The starting design is a 63-residue minibinder modelled against bacterial chloramphenicol acetyltransferase, an enzyme that inactivates the antibiotic chloramphenicol.

Target sequence: MNSFYNEEELQHIGFKKIGKDIKLSRKASIYNPEIMEIGNNVRIDDFCILSGKIKIGSHIHIAAYCGLWGTEGICIDDFCNLSSRISIYTYSDDYSGLTLTNPCIPDKYKKLDKGGIYINRHVIIGAFSVILPGVEIGEGVAVGAMSLVKNNLKSWRIYAGIPAKELKKRKKDVLKLEREFLKEYQQMQR

Starting binder: SSFLDKPNPSGMDYLRAAYLEMLRRGIDPEKAAAIYDAAVDYADDEDVPDELAKGIYDFVMSQ

Two binder helices lie against a helical stretch of the target. On the first, Met12, Tyr19 and Leu23 touch the target's Leu175, Arg179 and Lys183, respectively, while Arg16 pairs with its Glu139 and Glu178. On the second, Tyr36 and Val40 rest on the target's Leu175, and Asp37 and Asp41 pair with its Arg179 and Lys176. Flanking binder loops reach the target's Asp77, Arg121, Lys169 and Lys172.

Every structure and outcome here comes from a computer prediction, with no laboratory measurement behind it. Each variant carries one or two binder mutations and is compared with the parent sequence, the best design up to that point.

What is the likely effect of changing phenylalanine 3 to aspartate and alanine 43 to serine? Likely no real change in binding, so the parent sequence stays. Phe3 lies against the target's Arg121, whereas Asp3 sits near the like charges of its Asp77 and Asp78. Ser43 turns a glancing contact with the target's Lys172 into a hydrogen bond. The effects may cancel, or both may be small.

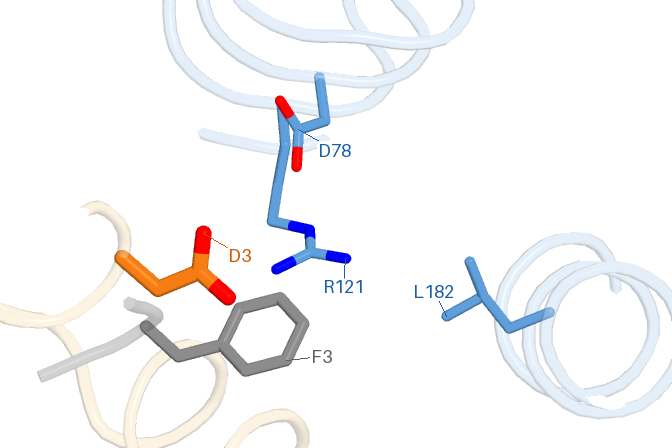
Phenylalanine 3 to aspartate, with the old side chain gray, the new one orange, and the target's Asp78, Arg121 and Leu182 blue. Only one of the repeated predictions is pictured each time, with dashes for its possible hydrogen bonds; the text follows the consensus of the predictions, so the two can differ.

Is methionine 12 to glutamine a neutral change as far as binding goes? Yes, it is predicted to be neutral and is not carried forward. Met12 touches the target's Glu139 and Leu175. Glutamine, similar in length but polar, keeps only the Leu175 contact and finds no hydrogen-bond partner on the target.

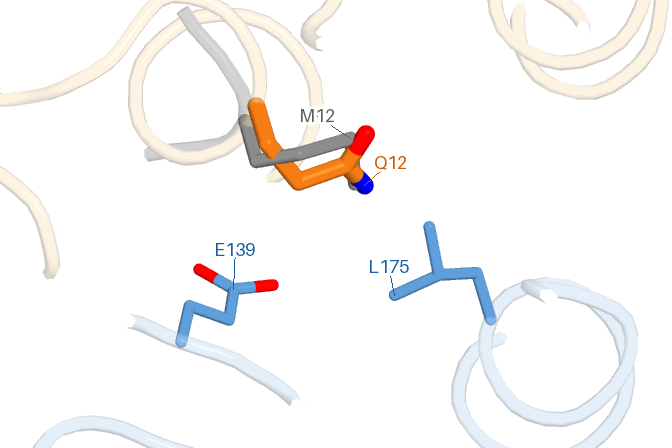
Methionine 12 to glutamine, with the target's Glu139 and Leu175.

Imagine a binder that differs from the parent sequence only by arginine 16 to isoleucine and aspartate 47 to proline. How would its affinity compare? Predicted affinity is much higher, and this variant becomes the parent sequence. Arg16 forms salt bridges with the target's Glu139 and Glu178 but also crowds the positive Arg121. Ile16 gives up those charge interactions to nestle against Glu178 and Leu182. In the loop after the second helix, Pro47 settles onto the target's Ser155 and Trp156, which Asp47 only grazes. The binder's Lys6 also gains a salt bridge to the target's Asp78. Relief of repulsion and closer packing could both help, but neither mutation can be credited alone.

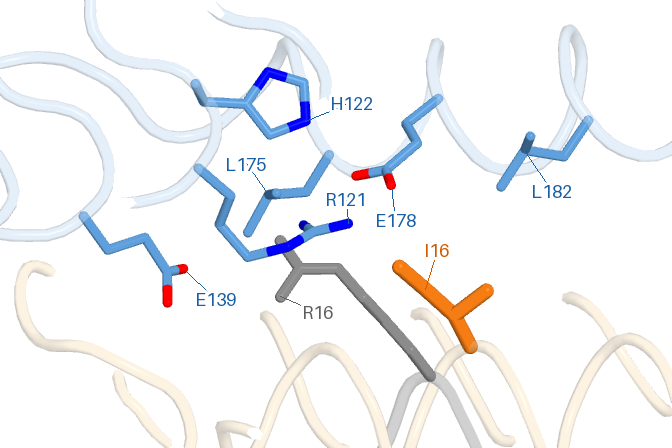
Arginine 16 to isoleucine, with target residues including Arg121, Glu139, Glu178 and Leu182.

How does serine 1 to glutamate alter the way the binder recognises the target? Predicted recognition is essentially unchanged, and the parent sequence is kept. Ser1 has no lasting contact, while Glu1 hydrogen-bonds to the target's His59. A bond at a chain end, which is often mobile and exposed to water, may be worth little.

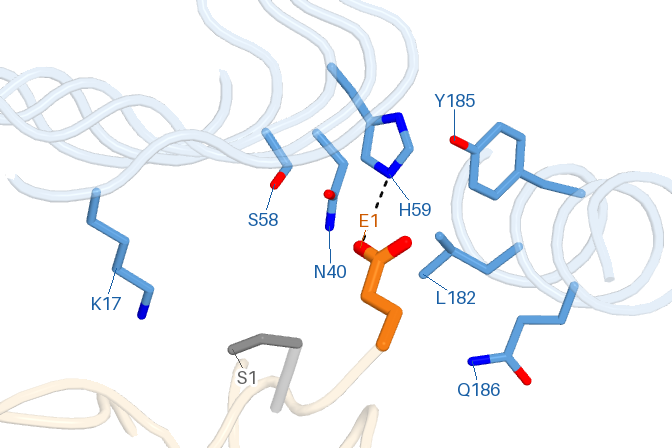
Serine 1 to glutamate, with target residues including Lys17, Ser58 and His59.

Would aspartate 13 to threonine, together with aspartate 37 to alanine, be a step backward? Yes, predicted binding worsens sharply, and the variant is dropped. In the parent sequence, Asp13 lies near the target's acidic Asp77 and Asp78, while Asp37 touches its Lys176 and forms a salt bridge with Arg179. The variant cannot be placed reliably on the target. Losing the bridge is a plausible cause, though the change at position 13 may contribute.

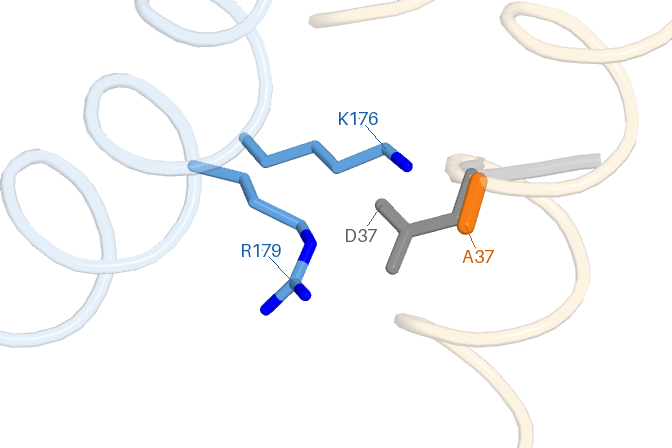
Aspartate 37 to alanine near the target's Lys176 and Arg179, with the variant laid onto the earlier design's pose.

What is the likely effect of methionine 12 to glutamine now that the binder carries Ile16 and Pro47? Likely a gain in binding, and the mutation joins the parent sequence. Gln12 keeps methionine's contacts with the target's Arg121 and Leu175 and adds a hydrogen bond to Glu178. When this mutation was neutral, the binder's Arg16 was paired with that glutamate. Its removal may have freed Glu178 for a new partner, which suggests how a mutation's value can depend on its neighbours.

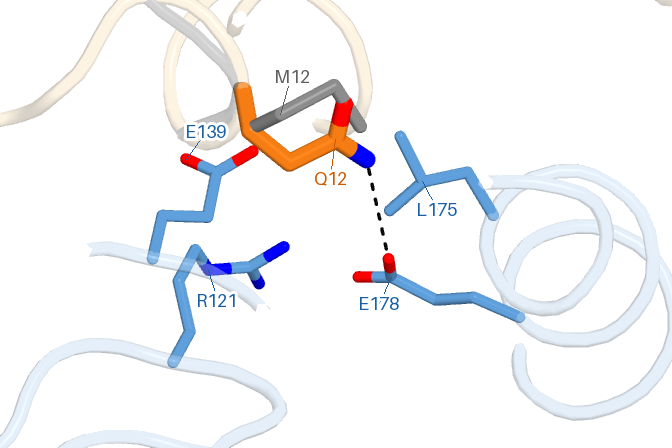
Methionine 12 to glutamine, with the target's Arg121, Glu139, Leu175 and Glu178.

Is glutamine 12 to arginine neutral for binding? No, it is predicted to be strongly detrimental, so Gln12 stays. Arg12 replaces the hydrogen bond to the target's Glu178 with salt bridges to Glu139 and Glu178, but brings a positive charge close to its Arg121. The binder's Lys6 also loses its bridge to the target's Asp78. These costs appear to outweigh the new pairings, much as they may have with arginine at position 16.

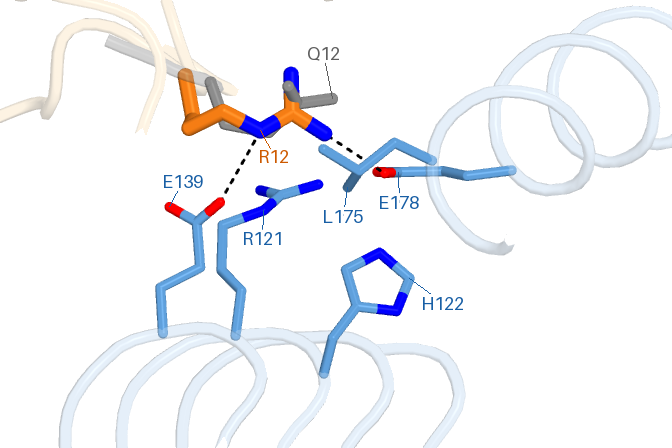
Glutamine 12 to arginine, with target residues including Arg121, Glu139 and Glu178.

Suppose the only differences from the parent sequence are aspartate 41 to alanine and aspartate 44 to leucine. How would affinity compare? It is predicted to be far lower, and neither mutation is kept. Asp41 pairs with the target's Lys176, and the backbone of Asp44 hydrogen-bonds to its Lys172. No dependable bound arrangement emerges for the variant. Removing two negative charges beside these lysines could explain the loss, but their shares cannot be separated.

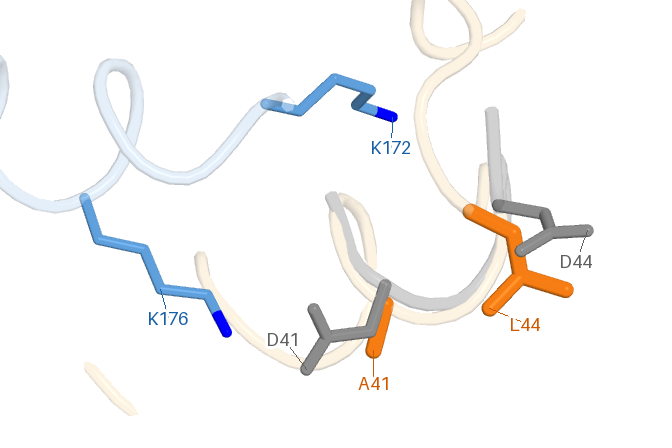
Aspartate 44 to leucine and aspartate 41 to alanine near the target's Lys172 and Lys176, with the variant laid onto the earlier design's pose.

How does glutamate 46 to tryptophan alter recognition of the target? Predicted recognition worsens greatly, and the parent sequence stands. Glu46 makes a salt bridge to the target's Arg157 and a backbone hydrogen bond to its Lys172. Trp46 keeps only the backbone bond, and its large ring gains no contact in exchange. The acidic side chain therefore seems to matter in this loop.

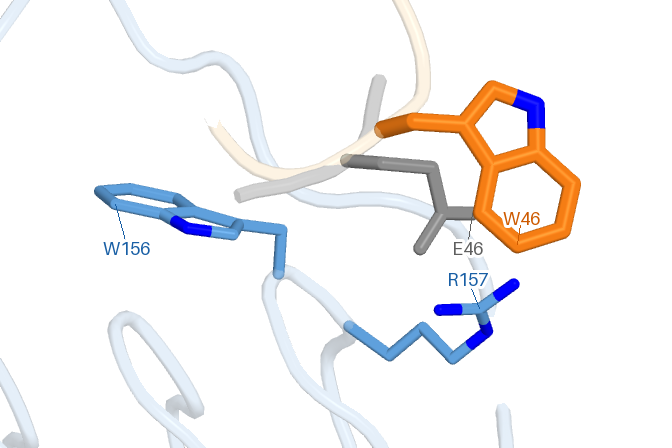
Glutamate 46 to tryptophan, with the target's Trp156 and Arg157.

Would alanine 43 to serine, on its own, be a step backward? No, the prediction is more like standing still, and Ala43 remains. Alanine only brushes the target's Lys172. Ser43 makes a backbone hydrogen bond to it, but the binder's Asp44 loses its own, so the variant appears simply to trade one bond for another.

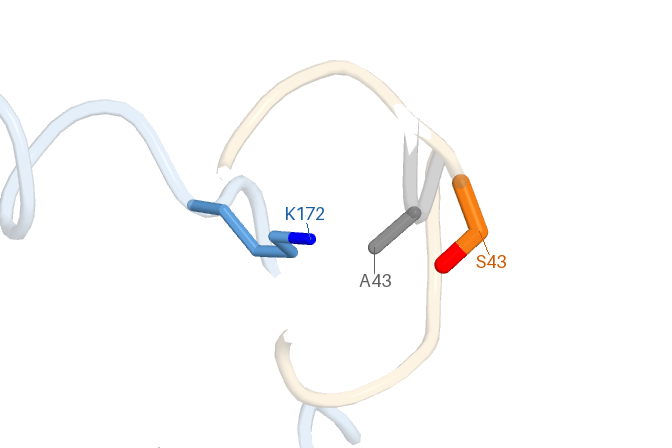
Alanine 43 to serine, with the target's Lys172.

What is the likely effect of tyrosine 36 to isoleucine with aspartate 45 to asparagine? Likely a large loss in binding, so both are discarded. Tyr36 lies against the target's Leu175 and Arg179 and hydrogen-bonds to the Leu175 backbone, while Asp45 pairs with its Lys169. The variant's position on the target is uncertain. Isoleucine lacks the ring and hydroxyl, and asparagine lacks the charge, so either could be responsible.

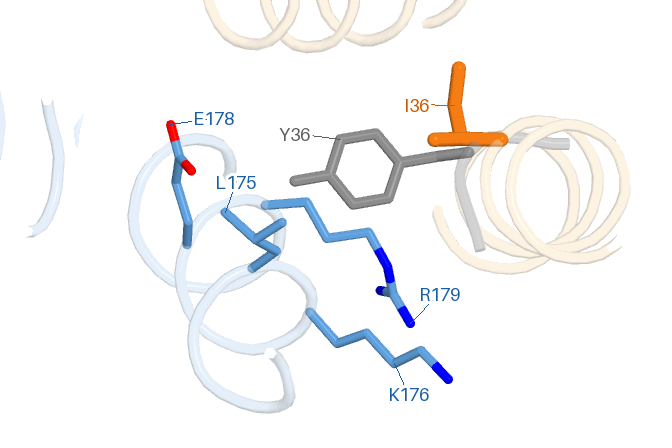
Tyrosine 36 to isoleucine near the target's Leu175, Lys176, Glu178 and Arg179, with the variant laid onto the earlier design's pose.

Is it neutral to change lysine 6 to methionine and alanine 33 to aspartate? No, predicted binding falls steeply, and the parent sequence is retained. Lys6, though near the target's Arg121, bridges to both its Asp77 and Asp78. Met6 instead touches the target's Lys55 and Cys75. Asp33 keeps alanine's contact with the target's Arg179 and adds salt bridges to Arg179 and Lys183, but approaches the acidic Glu180. The lost lysine bridges, the new repulsion or both may be to blame.

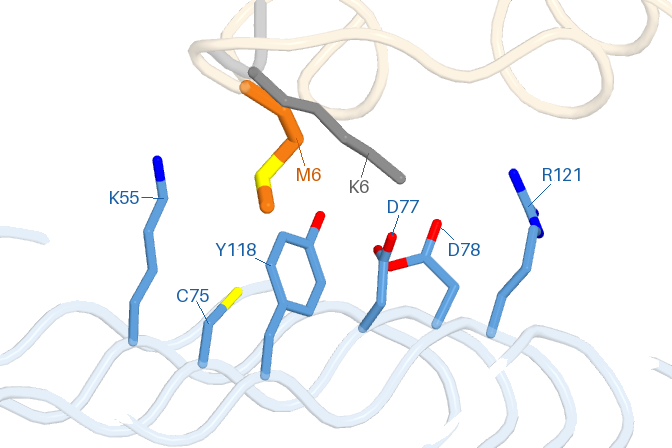
Lysine 6 to methionine, with target residues including Lys55, Cys75, Asp77 and Asp78.

Picture the parent sequence with just leucine 23 to valine. How would its affinity compare? Predicted affinity is roughly unchanged, so Leu23 stays. The shorter valine still reaches the target's Lys183, and the binder's Leu20 now touches that lysine too. Either nonpolar side chain seems adequate at this spot on the first helix.

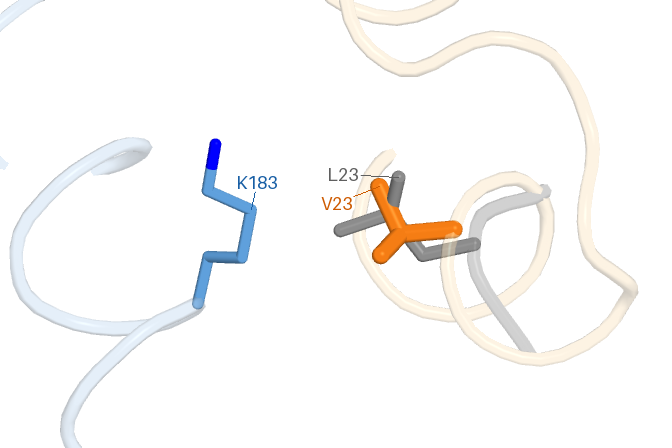
Leucine 23 to valine, with the target's Lys183.

How does leucine 20 to proline affect recognition? It is predicted to become much worse, and the mutation is left behind. Leu20 rests on the target's Leu182 and Gln186, whereas Pro20 only skims Gln186. Proline cannot donate the backbone hydrogen bond a helix needs, so it may also distort the first helix. Consistent with a wider shift, the binder's Phe3 and Lys6 lose contacts with the target's Leu182 and Asp78, respectively.

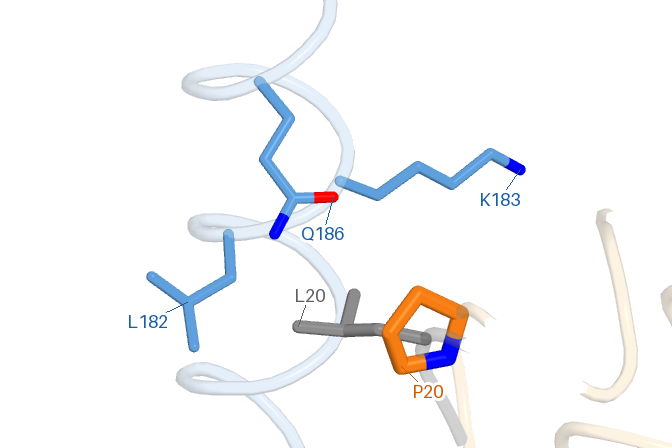
Leucine 20 to proline, with the target's Leu182, Lys183 and Gln186.

Would valine 40 to methionine plus aspartate 41 to tyrosine set the binder back? Yes, predicted binding is far weaker, and the parent sequence is unchanged. Val40 sits on the target's Leu175 and makes a backbone hydrogen bond to its Lys172, while Asp41 pairs with its Lys176. The variant finds no trustworthy docking position. Added bulk, lost charge or both may be the cause. Both variants that replace Asp41 fare poorly, but each carries a second mutation.

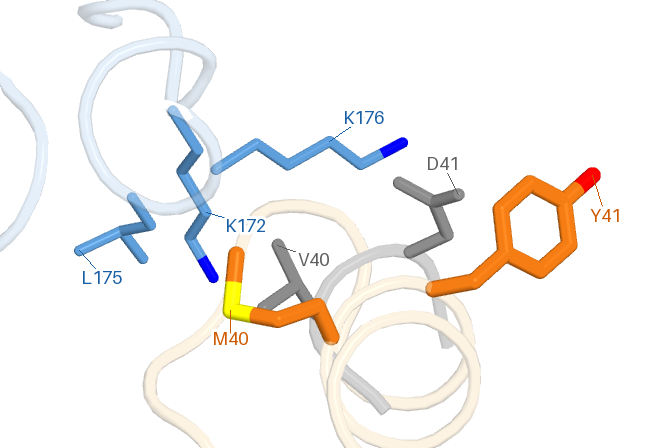
Valine 40 to methionine and aspartate 41 to tyrosine, with the target's Lys172, Leu175 and Lys176.

What is tyrosine 19 to asparagine likely to do? It likely causes a large loss in binding, so Tyr19 is kept. The tyrosine lies against the target's Arg179, and with asparagine the complex can no longer be modelled with confidence. An aromatic ring offers arginine a broad surface that a short amide cannot, and it may also support the binder's own fold.

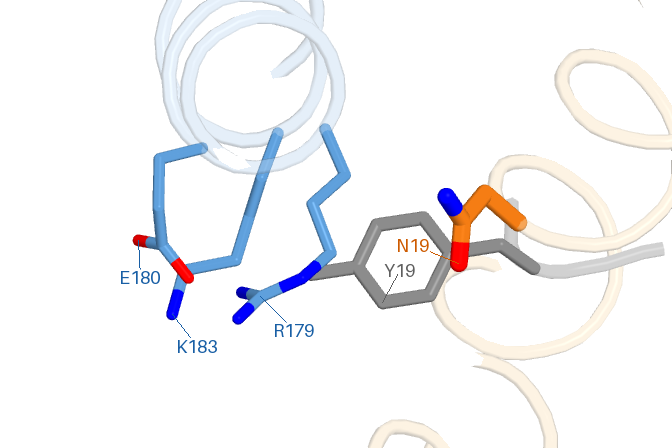
Tyrosine 19 to asparagine near the target's Arg179, Glu180 and Lys183, with the variant laid onto the earlier design's pose.

Is isoleucine 16 to threonine neutral as far as binding goes? No, it is predicted to be beneficial, and the variant becomes the parent sequence. Ile16 leans on the target's Arg179 and Leu182. Thr16 gives up those contacts and hydrogen-bonds to the target's Glu178, taking over from the binder's Gln12. The binder's Phe3 also gains a contact with the target's Asp78. Given all three residues seen at position 16, a compact, uncharged side chain that can bond to Glu178 seems to suit it best.

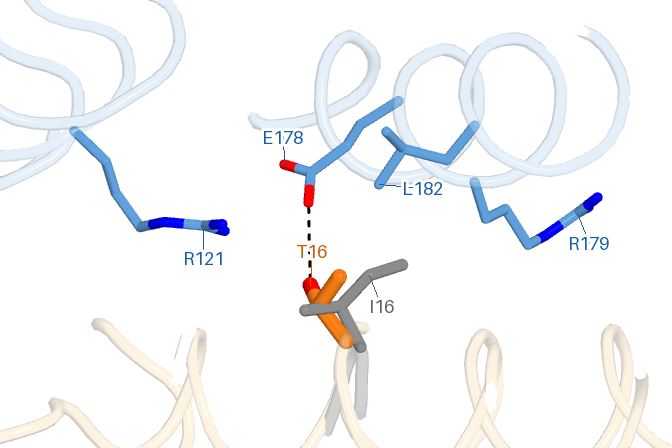
Isoleucine 16 to threonine, with the target's Arg121, Glu178, Arg179 and Leu182.

Imagine changing only aspartate 5 to phenylalanine and tyrosine 36 to phenylalanine. How would affinity compare? It is predicted to be much lower, and neither mutation is adopted. Phe5 trades a salt bridge with the target's Lys17 for contact with its Cys75, and the nearby binder residue Phe3 loses its hold on the target's Asp78 and Leu182. Phe36 still covers the target's Leu175 and Arg179 but has no hydroxyl to bond to the Leu175 backbone. Either lost polar interaction could account for the drop.

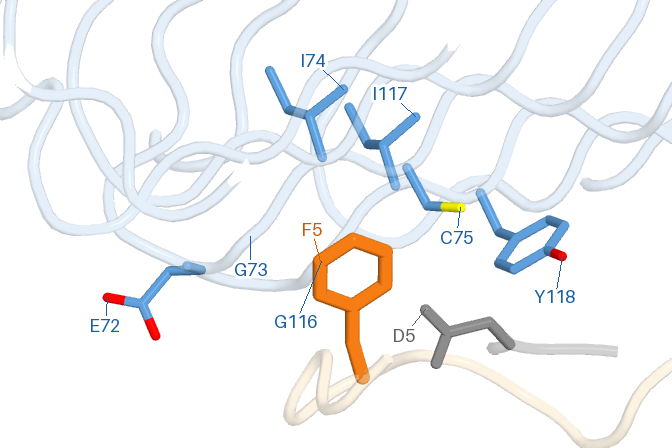
Aspartate 5 to phenylalanine near target residues including Ile74, Cys75 and Tyr118, with the old binder laid onto the new pose.

The best design overall carries methionine 12 to glutamine, arginine 16 to threonine (by way of isoleucine) and aspartate 47 to proline. Its modelled interface is confident, and it is predicted to bind far better than the starting design.

Final binder: SSFLDKPNPSGQDYLTAAYLEMLRRGIDPEKAAAIYDAAVDYADDEPVPDELAKGIYDFVMSQ

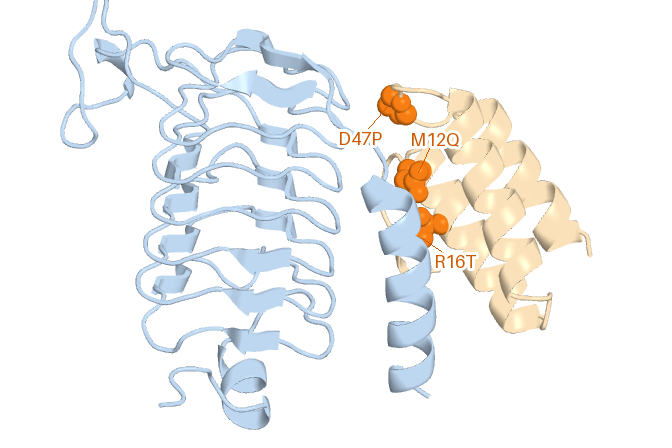
The whole final complex, with the target pale blue, the binder pale orange and the side chains that differ from the start as orange spheres.

Against this target, the predictions favor uncharged polar residues at binder positions 12 and 16, facing the mixed charges around the target's Arg121 and Glu178. They favor an aromatic ring at 19 against the target's Arg179, leucine at 20 against its Leu182, and an acid at 46 for its Arg157. Each of these preferences rests on a single-mutation comparison.

Paired mutations give less certain support to binder Tyr36 and Val40 on the target's Leu175, and to Pro47 on its Ser155 and Trp156. The same holds for binder aspartates 37, 41, 44 and 45 along the target's basic Arg179, Lys176, Lys172 and Lys169, and for binder Asp5 and Lys6 opposite the target's Lys17 and its Asp77 and Asp78. Binder positions 1, 23 and 43 tolerate the substitutions tried.

The predictions disfavor arginine beside the target's Arg121, even when it gains salt bridges, as well as proline within the first helix and the removal of acids that face the target's basic residues.